Mutating a nanobody against Belliella ParE

The target was the plasmid stabilization system protein ParE from Belliella.

Target sequence: MNYKVVWTEEAEISLSEVIDYLDKKWYQKQVLRFLEKLDKTISIVRETPLIYPEFGPLKVRRALINKQTSLFFKIEKDDIIILSVRDNKRSPRF

Starting nanobody (numbered sequentially along the chain): EVQLVESGGGLVQAGGSLRLSCVASGIGARLILMAWYRQPPGNERDWVATIYQDYTDYADSVKGRFTVSRDNAKNTLYLQMNSLEPEDTATYYCWDNLRQIWGQGTLVTVSS

Predicted structure:
Amino acid sequence: MNYKVVWTEEAEISLSEVIDYLDKKWYQKQVLRFLEKLDKTISIVRETPLIYPEFGPLKVRRALINKQTSLFFKIEKDDIIILSVRDNKRSPRF
Amino acid sequence: EVQLVESGGGLVQAGGSLRLSCVASGIGARLILMAWYRQPPGNERDWVATIYQDYTDYADSVKGRFTVSRDNAKNTLYLQMNSLEPEDTATYYCWDNLRQIWGQGTLVTVSS
């Protein structure tokens, strides 16, 4: 199944917040390394989204980007909708 | 639907320069996390450069010779290629990381 990947405005903002945190705490290299892992994670989610179990009443799925950060998404018809990027110690309310 | 179209490829002598463009178009098109890849003839697609906001990174083989940049008002990604070598011969693709879409590619041939 070739899903189209769609980012919500909230997802783009949350990504920016994660990047800003990494930039303030770490060197630019850590930001670039995170972006590489993000790319790989989105690729796997797009190809095999159903391997990620749903949780909660809104049927949200979670993919680990790394030990500290997760990508949250849902599937709607032929679209994968990216909802947020969050630090793993901060659970989003869905 | 968002589409990416590369242009600016062509034939150039070793030591020369080229500037590639990638225009993003369609509803919701915006440049957020973008990259350039290249595929030498008969080989796999290799990463060249990535850009996000002011962050850039380059493959070791092009560092110092290539510069990635963008113009958000025109939804256009650029790759300035200087001091070109025959080994830079490839089809160059832009990649929208967040949307997971490729452009169609533009051929660069560097002659000795």
């Amino acid at each position: 199944m070739n899903y189209k990947v769609v980012w919500t405005e909230e997802a783009e903002i949350s990504l920016s917040e994660v990047i800003d945190y990494l930039d303030k705490k770490w060197y630019q290299k850590q930001v670039l390394r995170f972006l590489e892992k993000l790319d790989k994670t989105i690729s796997i989610v797009r190809e095999t989204p159903l391997i990620y179990p749903e949780f909660g009443p809104l049927k949200v799925r979670r993919a680990l980007i790394n030990k500290q950060t997760s990508l949250f998404f849902k599937i709607e018809k032929d679209d994968i909708i990216i909802l947020s990027v969050r630090d793993n110690k901060r659970s989003p309310r869905f | 639907e968002v589409q990416l179209v590369e242009s600016g490829g062509g034939l150039v002598q070793a030591g020369g320069s080229l500037r590639l463009s990638c225009v993003a178009s369609g509803i919701g098109a915006r440049l957020i996390l973008m990259a350039w890849y290249r595929q030498p003839p008969g080989n796999e697609r290799d990463w060249v450069a990535t850009i996000y906001q002011d962050y850039t990174d380059y493959a070791d083989s092009v560092k110092g010779r290539f510069t990635v940049s963008r113009d958000n008002a025109k939804n256009t990604l650029y790759l300035q290629m200087n001091s070109l070598e025959p080994e830079d011969t490839a089809t160059y693709y832009c990649w929208d990381n967040l949307r997971q879409i490729w452009g169609q590619g533009t051929l660069v041939t560097v002659s000795s």

All structures here were generated by modelling, and the effects on binding were predicted from those interfaces, not measured.

Step 1. D54E and T56P went into CDR2 of the starting design, the first reference. Asp54 had only grazed the target's Gln28, and Thr56 had grazed Gln28 and Leu32. The pair was predicted to be severely damaging, and the variant could not be placed reliably on ParE. Proline restricts the backbone and may have distorted the loop, but its effect could not be separated from that of the longer acid.

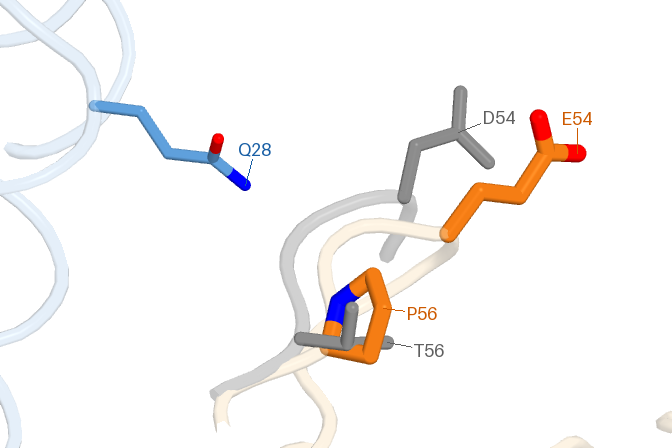
D54E and T56P overlaid on the reference pose near ParE Gln28, with old side chains in gray, new ones in orange and target residues in blue. These views use one predicted model apiece and draw its polar contacts as dashes; only those that persist from model to model count as bonds in the text.

Step 2. L98W changed a CDR3 leucine that rested against the target's Trp7 and Leu15 and hydrogen-bonded to Trp7 through the backbone. Predicted affinity was far lower. No dependable binding mode emerged, so a reasonable guess is that the indole was too bulky for the space leucine had filled.

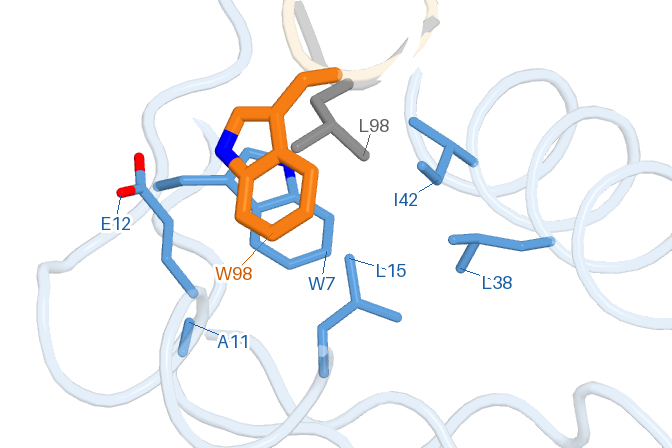
L98W overlaid on the reference pose, with ParE Trp7, Glu12, Leu15, Leu38 and Ile42.

Step 3. L33D put an acid in CDR1, where Leu33 had leaned on the target's Leu35. This variant underperformed badly in silico and yielded no trustworthy complex. Pressing a carboxylate against a nonpolar surface strips away its water without supplying a partner, which probably accounted for the loss.

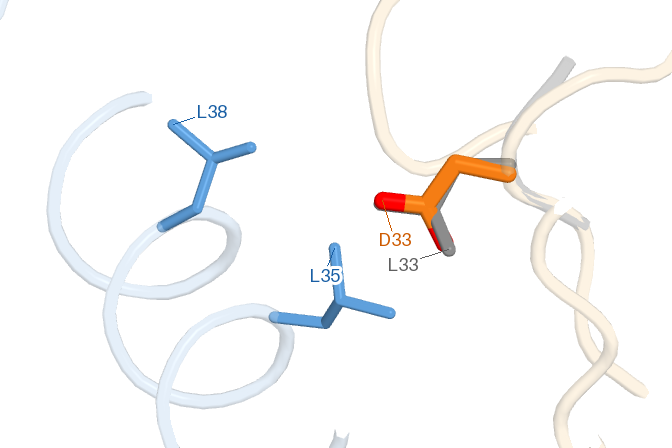
L33D overlaid on the reference pose beside ParE Leu35 and Leu38.

Step 4. N97E replaced a CDR3 asparagine that lay against the target's Asp39 and hydrogen-bonded to it. The mutant was predicted to bind much worse. Glu97 still touched Asp39, but the hydrogen bond was gone and two negative charges now sat together, making repulsion the likely cause.

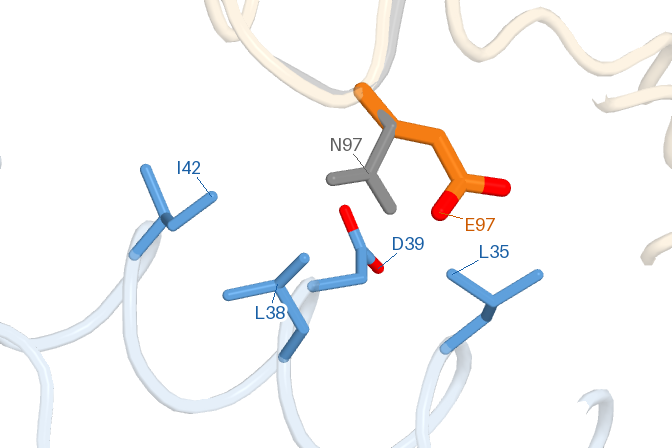
N97E with ParE Leu35, Leu38, Asp39 and Ile42.

Step 5. D57N removed the charge from a CDR2 aspartate in contact with the target's Leu32. The mutation was predicted to be tolerated, with no real gain or loss, and the reference stayed unchanged. Asn57 made the same contact, suggesting that the charge mattered little between these two similarly shaped polar residues.

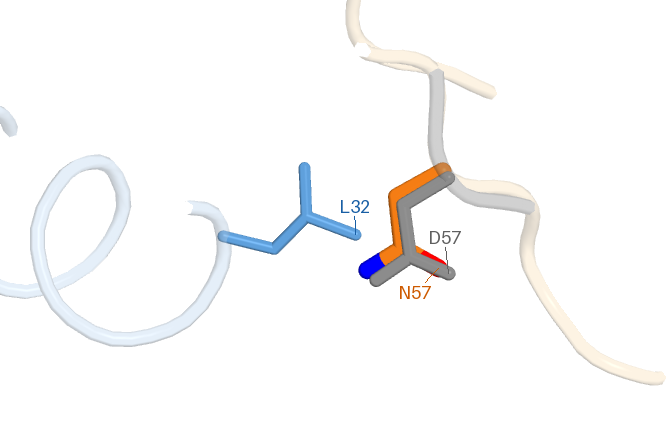
D57N next to ParE Leu32.

Step 6. R30Y took out the CDR1 arginine that formed a salt bridge with the target's Glu12. Predicted affinity fell steeply, and the modelling did not settle on a credible pose. Tyrosine cannot supply a positive charge, so the lost ion pair was the most plausible explanation.

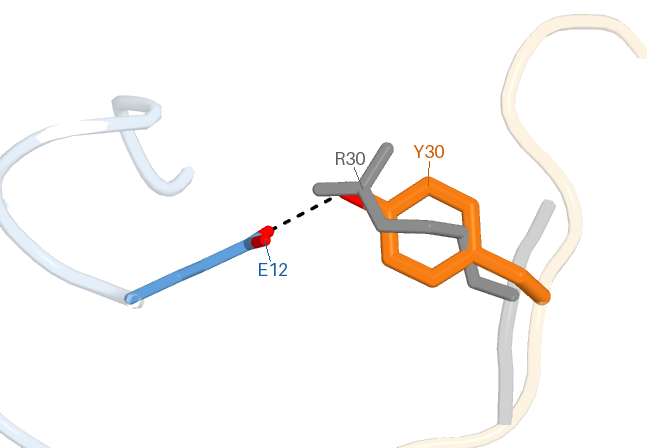
R30Y and ParE Glu12.

Step 7. Y55K exchanged a CDR2 tyrosine that touched the target's Ile19, Asp23, Gln28 and Val31 and hydrogen-bonded to Asp23. It outperformed the reference in silico and took its place. Lys55 contacted only Asp23, now through a salt bridge. The binder's Tyr52 picked up a hydrogen bond to ParE Gln28 and contacts with Val31 and Leu32, while the binder's Trp95 lost its hydrogen bond to ParE Asp39. Charge pairing, perhaps helped by Tyr52 settling differently, seemed to be worth more than the old ring's broad contact.

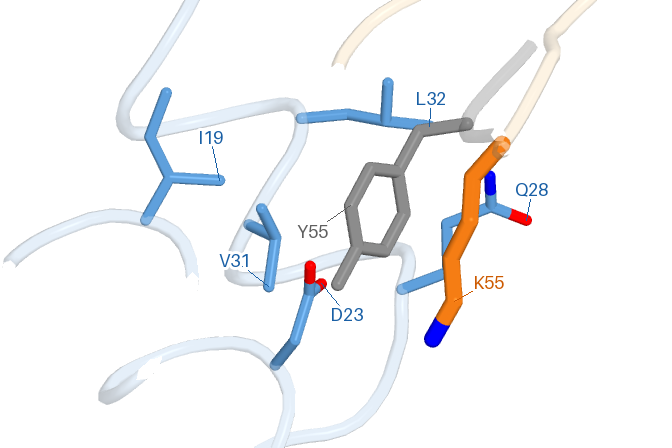
Y55K with ParE Ile19, Asp23, Gln28, Val31 and Leu32.

Step 8. L33I and D57F were added together, at positions where Leu33 had met the target's Leu35 and Asp57 its Leu32. The combination was predicted to be advantageous and became the reference. Ile33 only brushed ParE Leu15, Leu35 and Leu38, whereas Phe57 spread across Gln28, Val31, Leu32 and Leu35. The binder's framework Trp47 reached ParE Leu32, and Trp95 lay against Asp39 with its hydrogen bond restored, though Tyr52 gave up the contacts gained in step 7. Better coverage of this largely nonpolar helix face may have helped, but neither mutation could be credited alone.

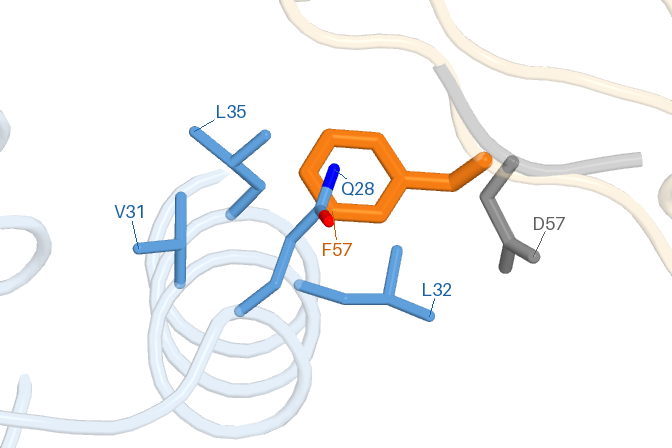
D57F with ParE Gln28, Val31, Leu32 and Leu35.

Step 9. I32V shortened a CDR1 isoleucine that sat against the target's Glu12. Predicted affinity was essentially unchanged, and Ile32 was retained. Valine made only glancing contact with Glu12, so the extra carbon apparently contributed little.

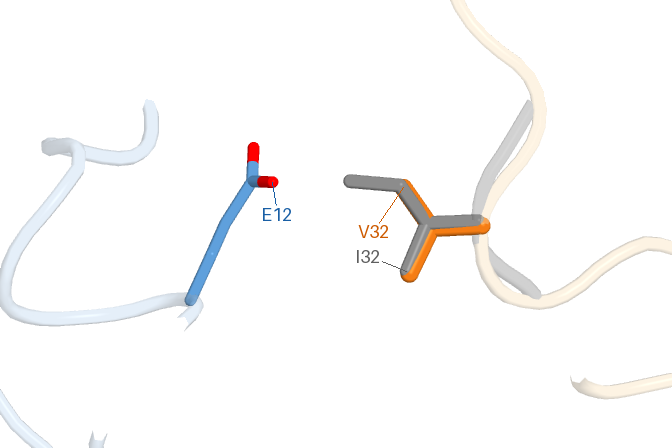
I32V beside ParE Glu12.

Step 10. K55E reversed the charge of the lysine paired with the target's Asp23. The variant was predicted to bind worse than the reference. Glu55 placed a negative charge near Asp23 where the salt bridge had been. Together with step 7, this pointed to a preference for a positive side chain here.

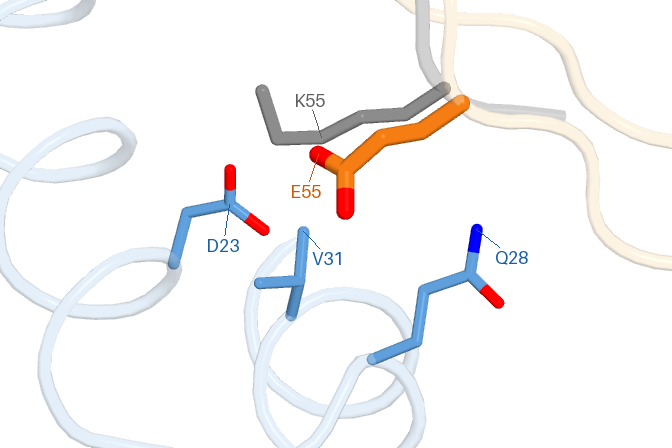
K55E with ParE Asp23, Gln28 and Val31.

Step 11. Y52R replaced the CDR2 tyrosine that, in this reference, rested on the target's Ile19. In silico it underperformed by a wide margin. Arg52 nevertheless kept that contact, reached ParE Leu35 and formed a salt bridge with Asp23, while the binder's Arg99 paired with ParE Glu12. On the other hand, the binder's Trp47 and Phe57 lost touch with ParE Leu32 and Val31 respectively, and Thr56 lost a backbone hydrogen bond to ParE Gln28. The contacts did not readily explain so large a drop, although arginine may have fitted poorly among nonpolar residues and unsettled its neighbors.

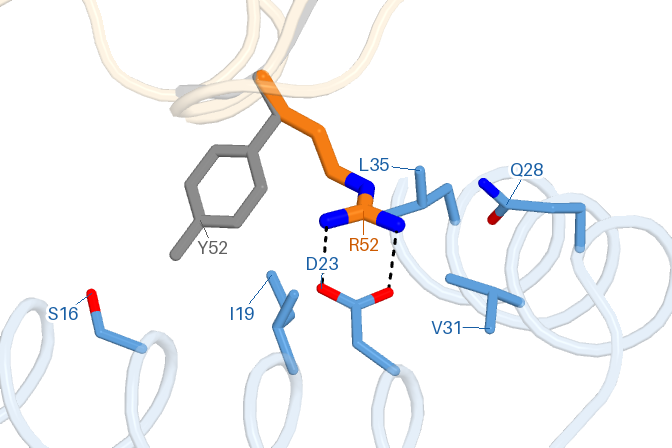
Y52R with ParE Ile19, Asp23, Gln28, Val31 and Leu35.

Step 12. Y52K and L98F altered both the tyrosine on the target's Ile19 and the leucine at its Trp7 and Leu15. Together they were predicted to be highly damaging, leaving no reliable pose to inspect. A positive charge at 52 recalled step 11 and an aromatic ring at 98 recalled step 2, so either or both could have been responsible.

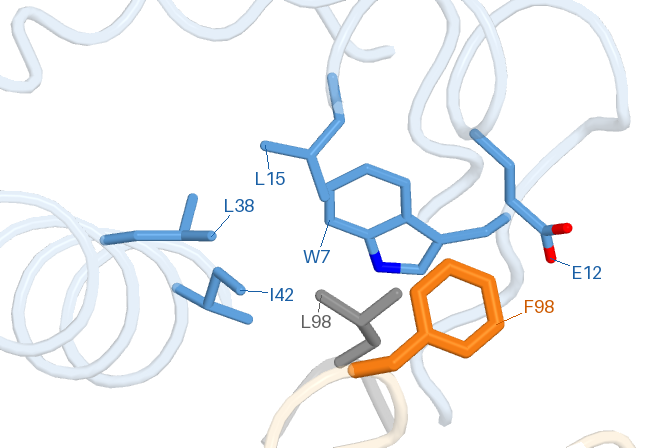
L98F overlaid on the reference pose, with ParE Trp7, Glu12, Leu15, Leu38 and Ile42.

Step 13. T50A trimmed a CDR2 threonine that made only faint contact with the target's Leu35. Predicted affinity was lower. Ala50 had no consistent contact with ParE, although the binder's Asn97 regained a hydrogen bond to ParE Asp39 that the reference lacked. These changes did not clearly explain the result; threonine may have filled space or supported nearby binder side chains.

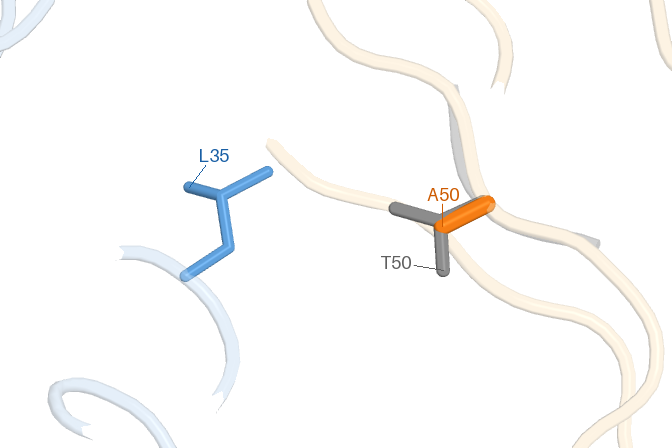
T50A near ParE Leu35.

Step 14. N97T changed the asparagine that, in this reference, touched the target's Asp39 without hydrogen-bonding to it. The mutant was predicted to bind better and was carried forward as the reference. Thr97 made the same kind of contact, so no new interaction accounted for the gain. A compact, branched side chain may have fitted better or steadied CDR3, and unlike the glutamate of step 4 it brought no negative charge.

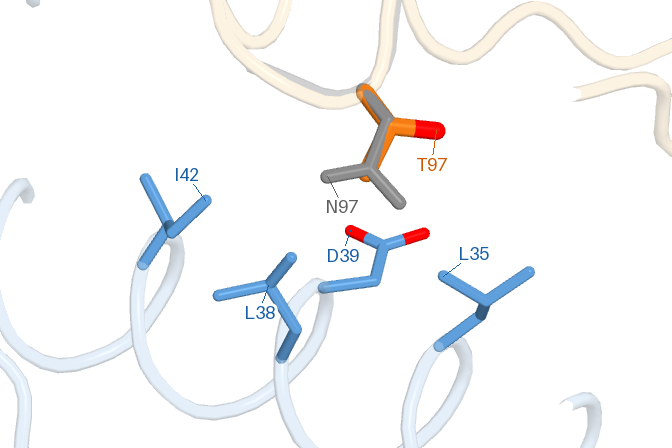
N97T with ParE Leu35, Leu38, Asp39 and Ile42.

Step 15. F57A removed the ring that covered the target's Gln28, Val31, Leu32 and Leu35. This was predicted to be tolerated, about level with the reference, which kept Phe57. Ala57 touched only ParE Leu32. The binder's Trp47 lost its contact with that leucine, and Lys55 no longer lay snugly against ParE Asp23, though their salt bridge remained. Meanwhile, the binder's Tyr52 hydrogen-bonded to ParE Gln28 and reached Val31 and Leu35. Tyr52 probably compensated for the missing ring, another reason not to attribute the gain in step 8 to phenylalanine alone.

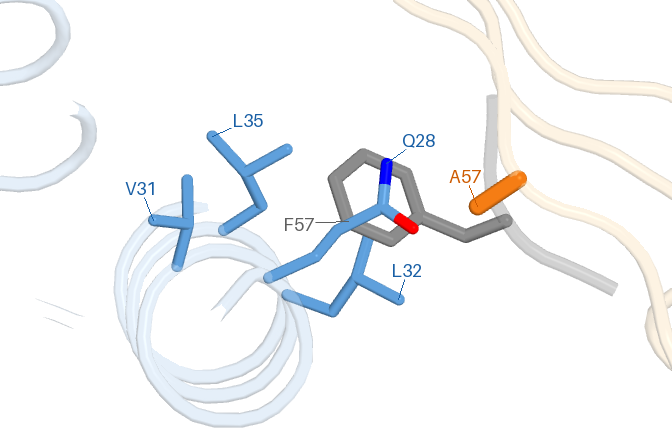
F57A with ParE Gln28, Val31, Leu32 and Leu35.

Step 16. Y52R was combined with L98V, replacing the tyrosine against the target's Ile19 and shortening the leucine against its Trp7 and Leu15. The double mutant was predicted to bind far worse, and no convincing complex was obtained. Since Y52R had been strongly damaging by itself in step 11, the result said little about valine at 98.

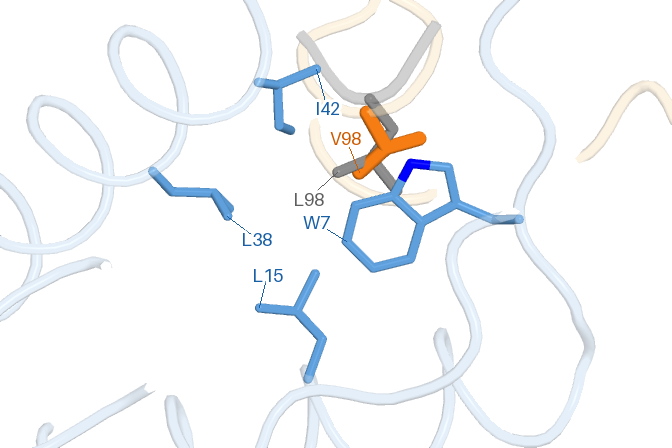
L98V overlaid on the reference pose, with ParE Trp7, Leu15, Leu38 and Ile42.

The best design overall was the reference from step 14, carrying L33I, Y55K, D57F and N97T. Its predicted affinity was far higher than that of the starting nanobody, and its interface was modelled with confidence.

Final sequence: EVQLVESGGGLVQAGGSLRLSCVASGIGARLIIMAWYRQPPGNERDWVATIYQDKTFYADSVKGRFTVSRDNAKNTLYLQMNSLEPEDTATYYCWDTLRQIWGQGTLVTVSS

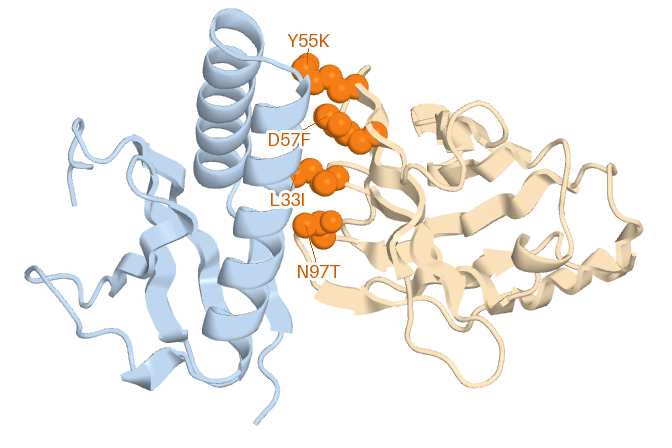
The final complex, with ParE in pale blue, the nanobody in pale orange and the side chains that differ from the start as orange spheres.

The predictions favored a binder that answered ParE's acidic residues with well-placed partners: Arg30 for the target's Glu12 and Lys55 for its Asp23. Around the target's Asp39 they favored neutral side chains, with Thr97 alongside and hydrogen bonds from Trp95 and Gln100. The binder's Gln100 also contacted ParE Ile42 and Ser43, although neither it nor Trp95 was ever mutated.

On the nonpolar surface, the predictions favored Leu98 against the target's Trp7 and Leu15, Tyr52 against its Ile19, and an aliphatic residue at binder position 33 near its Leu35. Threonine was preferred to alanine at binder position 50, while positions 32 and 57 had some latitude, even though Phe57 made broad contact. The changes to avoid, by these predictions, were acids at binder positions 33, 55 and 97, tyrosine in place of Arg30, arginine at 52 and tryptophan at 98. The pairs D54E with T56P and Y52K with L98F were also disfavored, with the individual contributions unresolved.